# Side-chain swaps in a minibinder against a DUF3305 protein

The target is a DUF3305 domain-containing protein from Candidatus Competibacteraceae bacterium.

Target sequence: MEHDNTTIPNRFQVAVILTRQPSRSRWVSHIWKARGVVVGTQEALAQAAGQRVRSDPDGSEDYLWSGIPLHLYKDQVESYYHNLLAPQPALYVILRTQQADGPQPGAPYPVLVSASYDEANAFVESDDDAQPVAMPSEIYPWVEQFVLEHYAPERPVKRKRKNWKEDGRG

Starting binder: MTKKEKLEIYLPIIKHLPPEEAASYVKDFKEENKDDPEIIEEFIRKVSYFPGYEAYIYILRRRIR

Structure prediction before any mutation:
């Protein structure tokens, strides 16, 4: 029986904050980290693509990226379930490196956000970066409702019975 | 970025980040706008509806001159 998806959207667009921090490394002057995911980006920033939104005197800077997809898929629902049960439920920000002709060459940019560790790990195996951030309070119930509607954990199976024919020890 | 634009950007950030991450945005807004009590009071009113708002109000009202 098909589920009615019109009552629970499986797609969301979010904003991502990346922090650029000074580095003590001789190889790089700065390191980049995902700081958080933000819901309900204001219309004035609907097209933000690496807009600096905060700077500290210590040289740290925060950048905002709007319109980043966060989608739920039925084949990831077991991963969502385990995520929600974790002490710190997370979202995984998937990052790529900007090309030389981008607005900040060599800097990372977020491609998507996932609520699934398994999905994030697949991106890492394809040479993307994945960084966990806290799951916003507005996202948790949305993921939870998706899990409740689509996740049916398999019943424990007692298949270790010796139903095999005995080999006839004579 | 104008003061109003910064307000519109900072509010959803503060609402959705964990409090320890959000506090830096609250402090930054306070410092950048300490000479404008009117926008600070608007900021206080808006964050007072957020989870964990007590810590933010404490930051904003302490020595805001």
């Amino acid at each position: 029986m098909e589920h009615d998806n019109t009552t629970i959207p499986n797609r969301f667009q979010v904003a991502v904050i990346l922090t650029r921090q000074p580095s003590r490394s001789r190889w790089v002057s700065h390191i980049w980290k995902a700081r958080g995911v933000v819901v309900g980006t204001q219309e004035a920033l609907a097209q933000a693509a690496g807009q600096r939104v905060r700077s500290d005197p210590d040289g740290s800077e925060d950048y905002l990226w709007s319109g980043i997809p966060l989608h739920l898929y039925k084949d990831q629902v077991e991963s969502y379930y385990h995520n929600l049960l974790a002490p710190q439920p997370a979202l995984y920000v998937i990052l790529r490196t900007q090309q030389a002709d981008g607005p900040q060459p060599g800097a990372p940019y977020p491609v998507l956000v996932s609520a699934s560790y398994d999905e994030a790990n697949a991106f890492v195996e394809s040479d993307d970066d994945a960084q966990p951030v806290a799951m916003p309070s507005e996202i948790y119930p949305w993921v939870e409702q998706f899990v409740l509607e689509h996740y049916a954990p398999e019943r424990p199976v007692k298949r270790k019975r010796k139903n095999w024919k005995e080999d006839g020890r004579g | 970025m104008t003061k109003k634009e910064k307000l519109e950007i900072y509010l959803p950030i503060i609402k959705h980040l964990p409090p320890e991450e959000a506090a830096s945005y609250v402090k930054d807004f306070k410092e950048e706008n300490k000479d404008d009590p009117e926008i600070i009071e608007e900021f206080i009113r808006k964050v007072s509806y957020f989870p964990g708002y007590e810590a933010y109000i404490y930051i904003l009202r302490r020595r805001i001159r």

Nothing here is measured in a lab: every structure and every outcome is a computed prediction.

## 1. I13→R

I13, on the binder's first helix, packs against target I17 and V38. With arginine there, the prediction is a large regression from the starting design, which remains the working design. The variant has no reliable placement on the target, probably because a long, charged side chain suits this hydrophobic patch poorly.

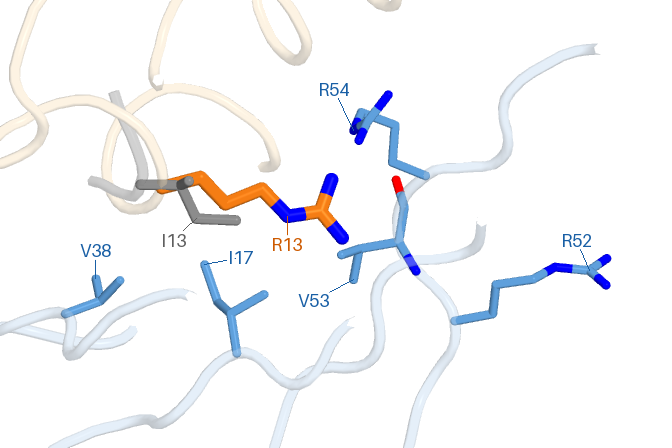
I13→R laid onto the earlier pose near target I17 and V38, with the old side chain gray, the new one orange and target residues blue. Throughout, dashed lines are the polar contacts of just the one model drawn; a bond that most other predictions lack is treated as absent in the text.

## 2. Y10→N + D28→W

Binder Y10 hydrogen-bonds to the backbone of target V53, while D28, on the second helix, rests against target R54. This mutant should bind far less avidly than the working design, and its position becomes uncertain. Asparagine may be too short to reach V53, or tryptophan too bulky beside R54.

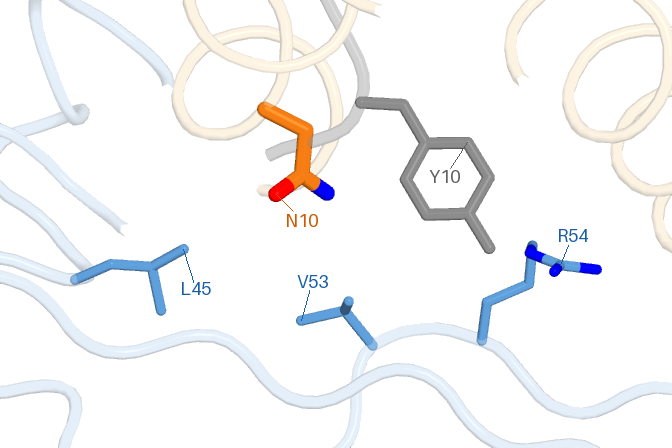
Y10→N laid onto the earlier pose, with target L45, V53 and R54.

## 3. M1→L + E8→S

Binder M1 grazes target Q51, R52 and V53, and E8 grazes target Q42 and A44. The predicted consequence is weakened binding. No dependable pose emerges, which such marginal contacts do not explain.

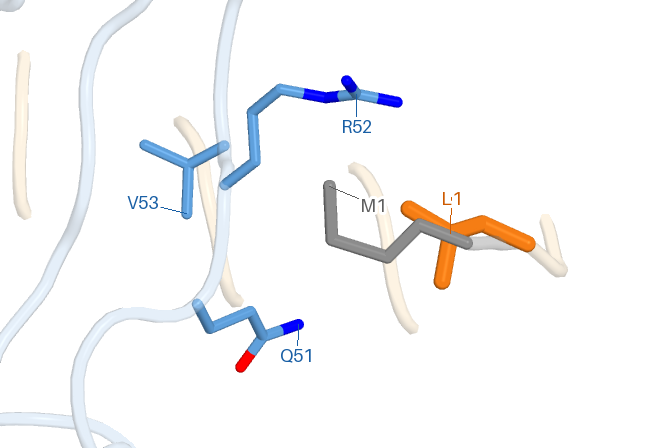
M1→L laid onto the earlier pose, with target Q51, R52 and V53.

## 4. E21→D

E21, on the binder's second helix, makes a salt bridge and a backbone hydrogen bond with target R35. Aspartate brings a large predicted improvement, and this becomes the working design.

D21 packs against R35, a pairing that also appears as a salt bridge in later comparisons, and binder D28 gains a salt bridge to target R54. The shorter side chain keeps its charge and may let the helix settle better against both arginines.

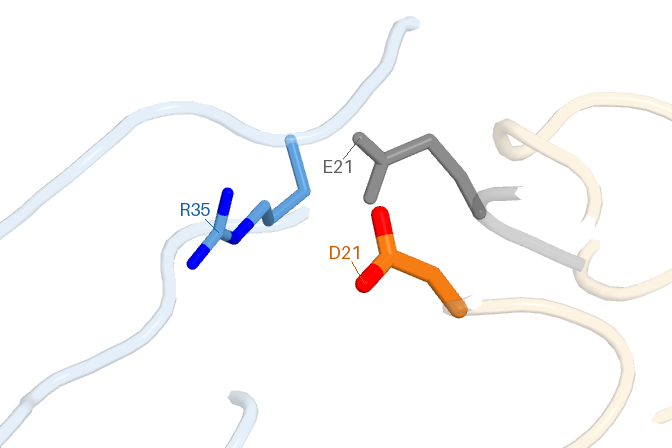
E21→D beside target R35.

## 5. H16→F + D28→G

Binder H16 packs against target V38, V39, P136 and E138, hydrogen-bonding to E138 and the V39 backbone. D28 pairs with target R54. The double mutant should bind much less avidly, and it cannot be placed with confidence. Phenylalanine lacks histidine's hydrogen-bonding groups, while glycine removes the salt bridge and tends to destabilize helices. Either could be responsible.

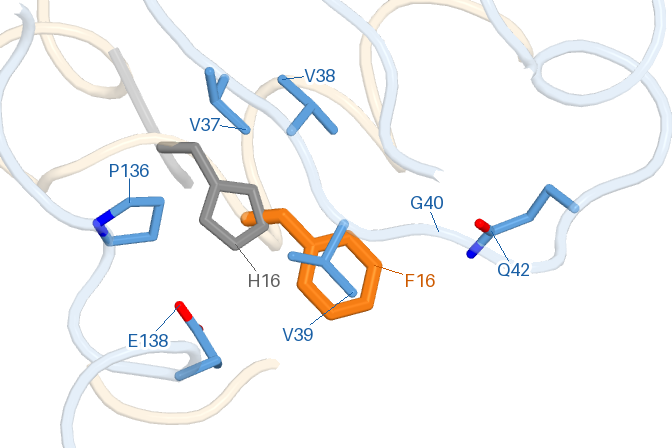
H16→F among target V38, V39, P136 and E138.

## 6. H16→S + D28→T

The same binder positions change, H16 beside target V39 and E138, and D28 beside target R54. The expected consequence is strengthened binding, and both swaps enter the working design.

S16 keeps both hydrogen bonds and still packs against target V38 and P136. T28 touches R54 without a salt bridge. Binder L17 and P18 gain packing on target G36 and A134, while K15 loses its salt bridge to E138. A small polar residue at 16 may allow a closer fit, though neither swap can be credited alone.

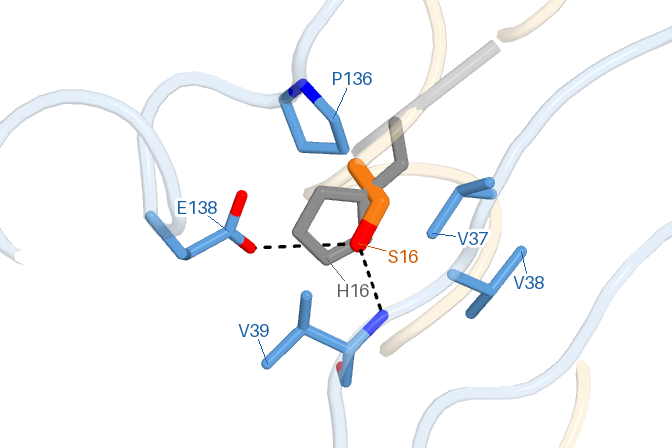
H16→S among target V38, V39, P136 and E138.

## 7. K6→R + I44→M

Neither K6, on the binder's first helix, nor I44, on its third, touches the target consistently. The pair is a predicted improvement, and both are carried forward.

R6 hydrogen-bonds to the backbone of target V53, M44 stays out of contact, and binder P18 loses its packing on target A134. Arginine's extra hydrogen-bond donors offer a plausible explanation, but M44 could contribute through the binder's fold.

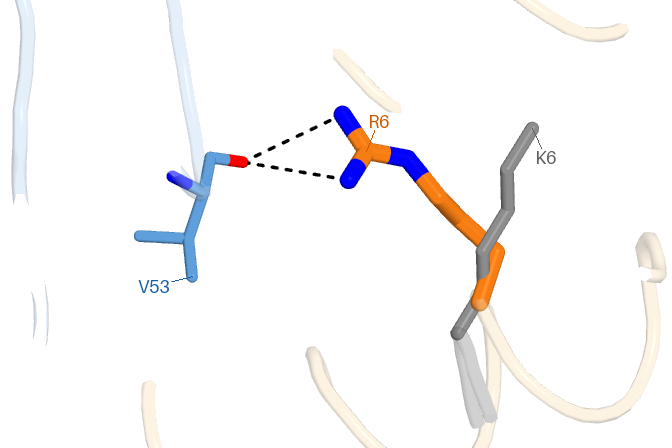
K6→R beside target V53.

## 8. K15→H

Binder K15 lies against target E138. The histidine mutant should bind less avidly than the working design.

H15 only brushes E138 and the binder shifts, bringing its Y56 against target E138 and P141 and giving T28 a hydrogen bond to target R54. These additions apparently do not compensate. Lysine's reach and positive charge probably suit the glutamate better.

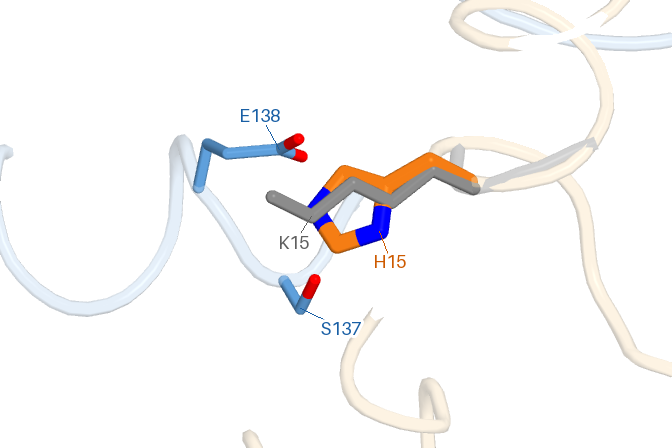
K15→H beside target S137 and E138.

## 9. I9→L

In the working design, I9 packs against target L45. Leucine is predicted to preserve binding, and I9 stays. L9 touches both target L45 and V53, suggesting that either hydrophobic shape serves here.

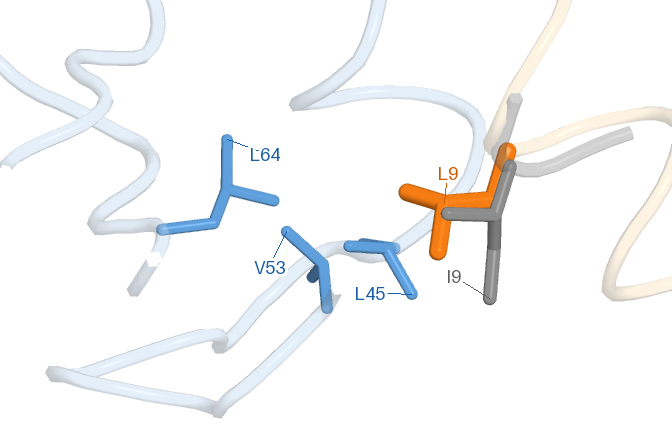
I9→L near target L45, V53 and L64.

## 10. S24→E + K27→E

On the binder's second helix, S24 just reaches target R54 and K27 has no regular partner. The prediction shows essentially no change, so neither swap is kept.

E24 forms salt bridges with target R35 and R54, T28 gains a hydrogen bond to R54, and E27 remains out of contact. However, E24 also approaches target D56, whose like charge may cancel the benefit.

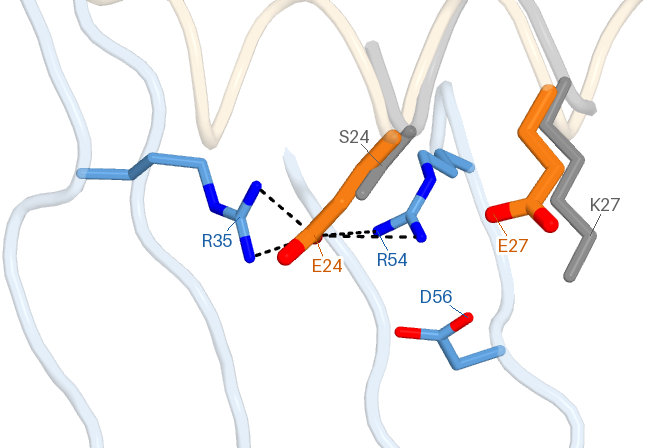
S24→E + K27→E, with target R35, R54 and D56.

## 11. Y25→R

Binder Y25 packs against target V53, R54 and D62 and hydrogen-bonds to D62. The arginine mutant should bind far less avidly, and it finds no trustworthy pose. Although arginine could pair with D62, it gives up the aromatic ring and puts positive charge beside R54, both likely costs.

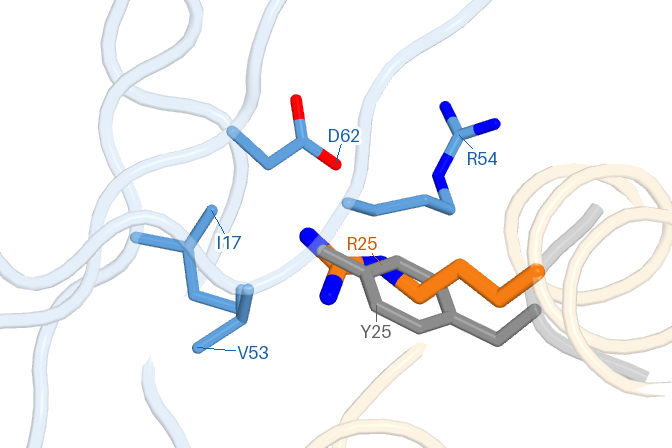
Y25→R laid onto the earlier pose, with target I17, V53, R54 and D62.

## 12. Y10→F + P12→A

Binder Y10 bonds to the target V53 backbone, and P12 sits against target G40 and T41. The modelled consequence is weakened binding.

F10 only grazes V53, and A12 only grazes target V38 and V39, although binder I9 gains packing on target A48. Phenylalanine lacks tyrosine's hydroxyl, so the lost hydrogen bond is a likely cause, with the lost proline packing another candidate.

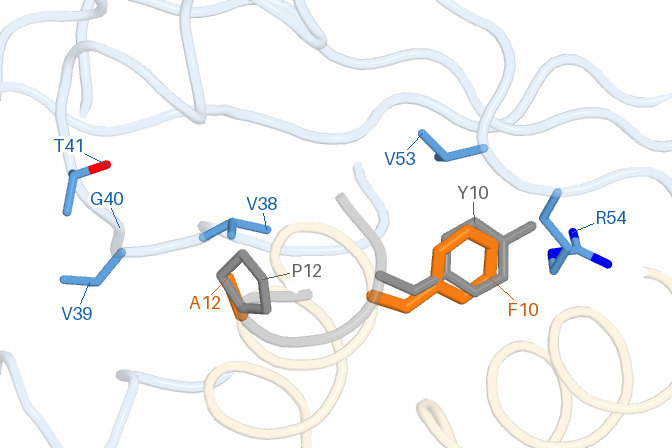
Y10→F + P12→A, with target V38, V39, G40, T41, V53 and R54.

## 13. P12→A + R62→K

Binder P12 contacts target G40 and T41, while R62, on the fourth helix, has no steady partner on the target. The prediction is about level with the working design, which is retained.

A12 makes only glancing contacts, K62 makes no steady ones, and binder P18 regains target A134. Proline seems dispensable, which points toward Y10→F as the cost in design 12.

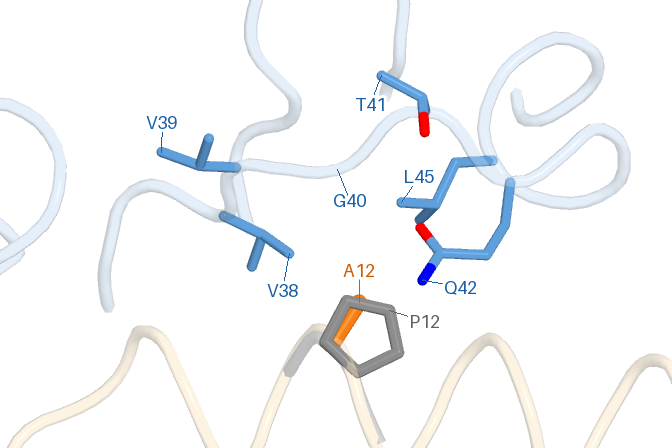
P12→A near target V38, V39, G40, T41, Q42 and L45.

## 14. K15→F + D21→Y

Binder K15 touches target E138, and D21 forms a salt bridge with target R35. This mutant should bind much less avidly. F15 scarcely reaches E138, and Y21 packs against R35 without the salt bridge. Each swap removes a charge complementary to the target, so both may contribute.

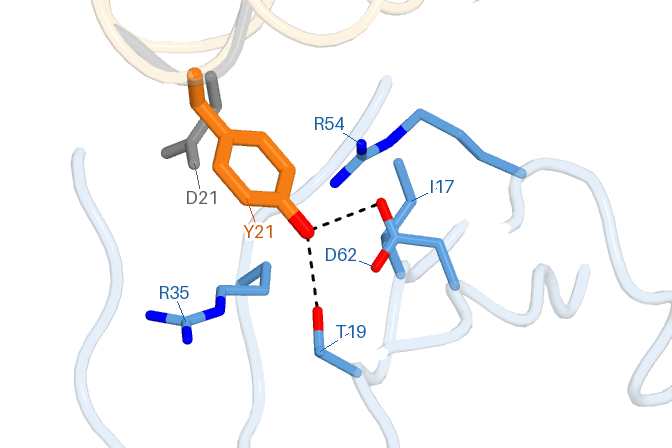
D21→Y near target R35, R54 and D62.

## 15. D21→L + Y25→D

Binder D21 pairs with target R35, and Y25 covers target V53, R54 and D62. The computed consequence is greatly weakened binding.

L21 packs against R35 and makes a backbone hydrogen bond to it. D25 bridges to R35 and R54 but sits near the like-charged D62. Binder S24 and T28 gain hydrogen bonds to R54, while Y10 loses its bond to V53. The new polar contacts apparently cannot replace the ring at 25 and the charge at 21, whose separate costs are unknown.

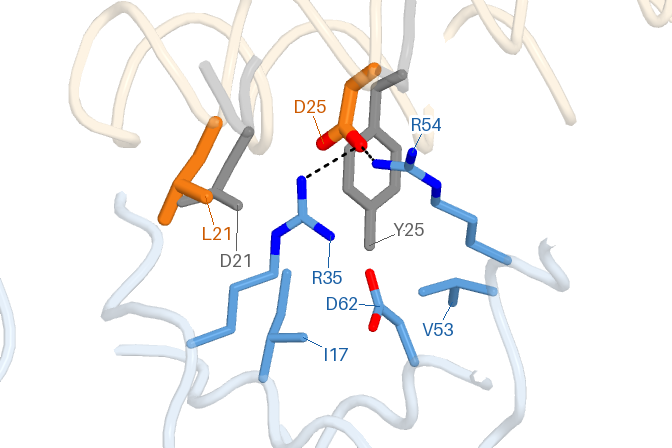
D21→L + Y25→D, with target I17, R35, V53, R54 and D62.

## 16. E5→Q + S24→E

Binder E5 has no lasting target contact, and S24 grazes target R54. The prediction registers no real change, and neither swap is adopted. Q5 brushes target A44. E24 bridges to R54 but again lies near target D56, so attraction and repulsion may balance.

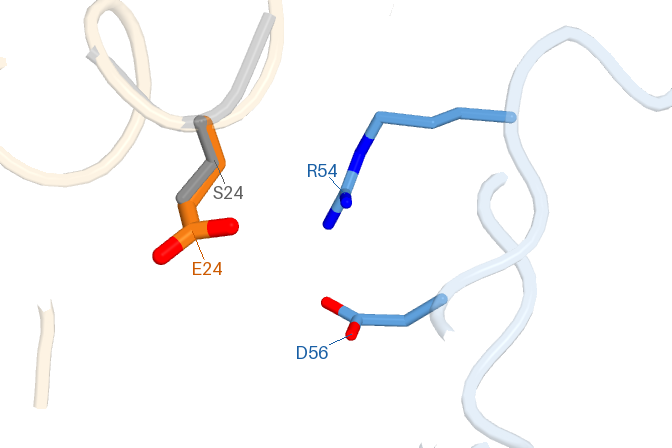
S24→E near target R54 and D56.

## 17. I9→L + S24→E

Binder I9 rests on target L45, and S24 lightly touches target R54. This mutant should bind about as well as the working design, which stands. L9 adds packing on target V53, and E24 bridges to target R35 and R54 while approaching D56. As before, the extra contacts bring no predicted gain.

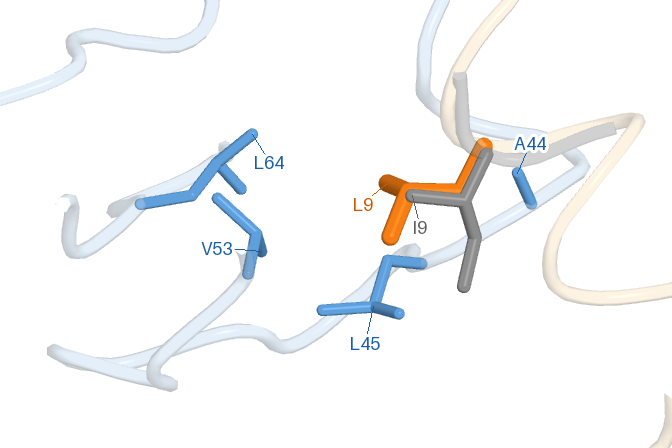
I9→L near target A44, L45, V53 and L64.

## What the target wants from a binder

The best overall is design 7, carrying K6→R + H16→S + E21→D + D28→T + I44→M. It is predicted to bind far better than the starting design, with a confidently modelled interface.

Final binder: MTKKERLEIYLPIIKSLPPEDAASYVKTFKEENKDDPEIIEEFMRKVSYFPGYEAYIYILRRRIR

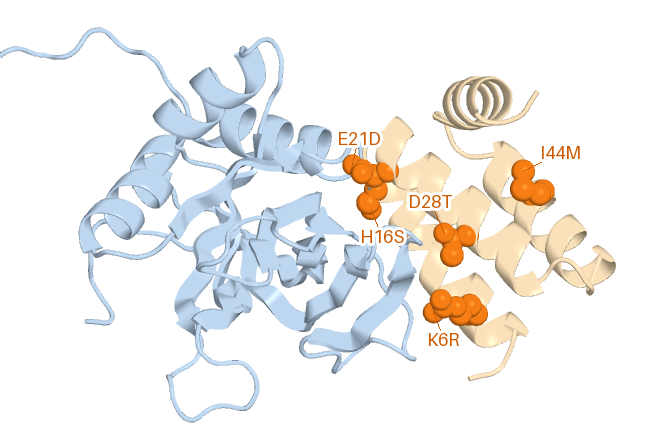
The final complex, with the target pale blue, the binder pale orange and side chains that differ from the start as orange spheres.

On the binder's first helix, the predictions favor a hydrophobic residue at 13 against target I17, V38 and L64, and isoleucine or leucine at 9 against target L45. Y10 and R6 supply hydrogen bonds to the target V53 backbone. Lysine at 15 suits target E138, and a small polar residue at 16 keeps the bonds to E138 and the V39 backbone.

On the second helix, they favor aspartate at 21 facing target R35, the only swap shown to help on its own, and tyrosine at 25 across target V53, R54 and D62. Threonine at 28 is compatible with target R54. Binder positions 12 and 24 appear tolerant, although glutamate at 24 offers no advantage.

The predictions argue against arginine at 13, charged replacements for Y25, and rings at 15. From paired swaps, they also caution against losing the hydroxyl at 10, the polarity at 16 or the negative charge at 21. An added salt bridge is not enough to expect a gain, especially when it sits beside a like charge on the target.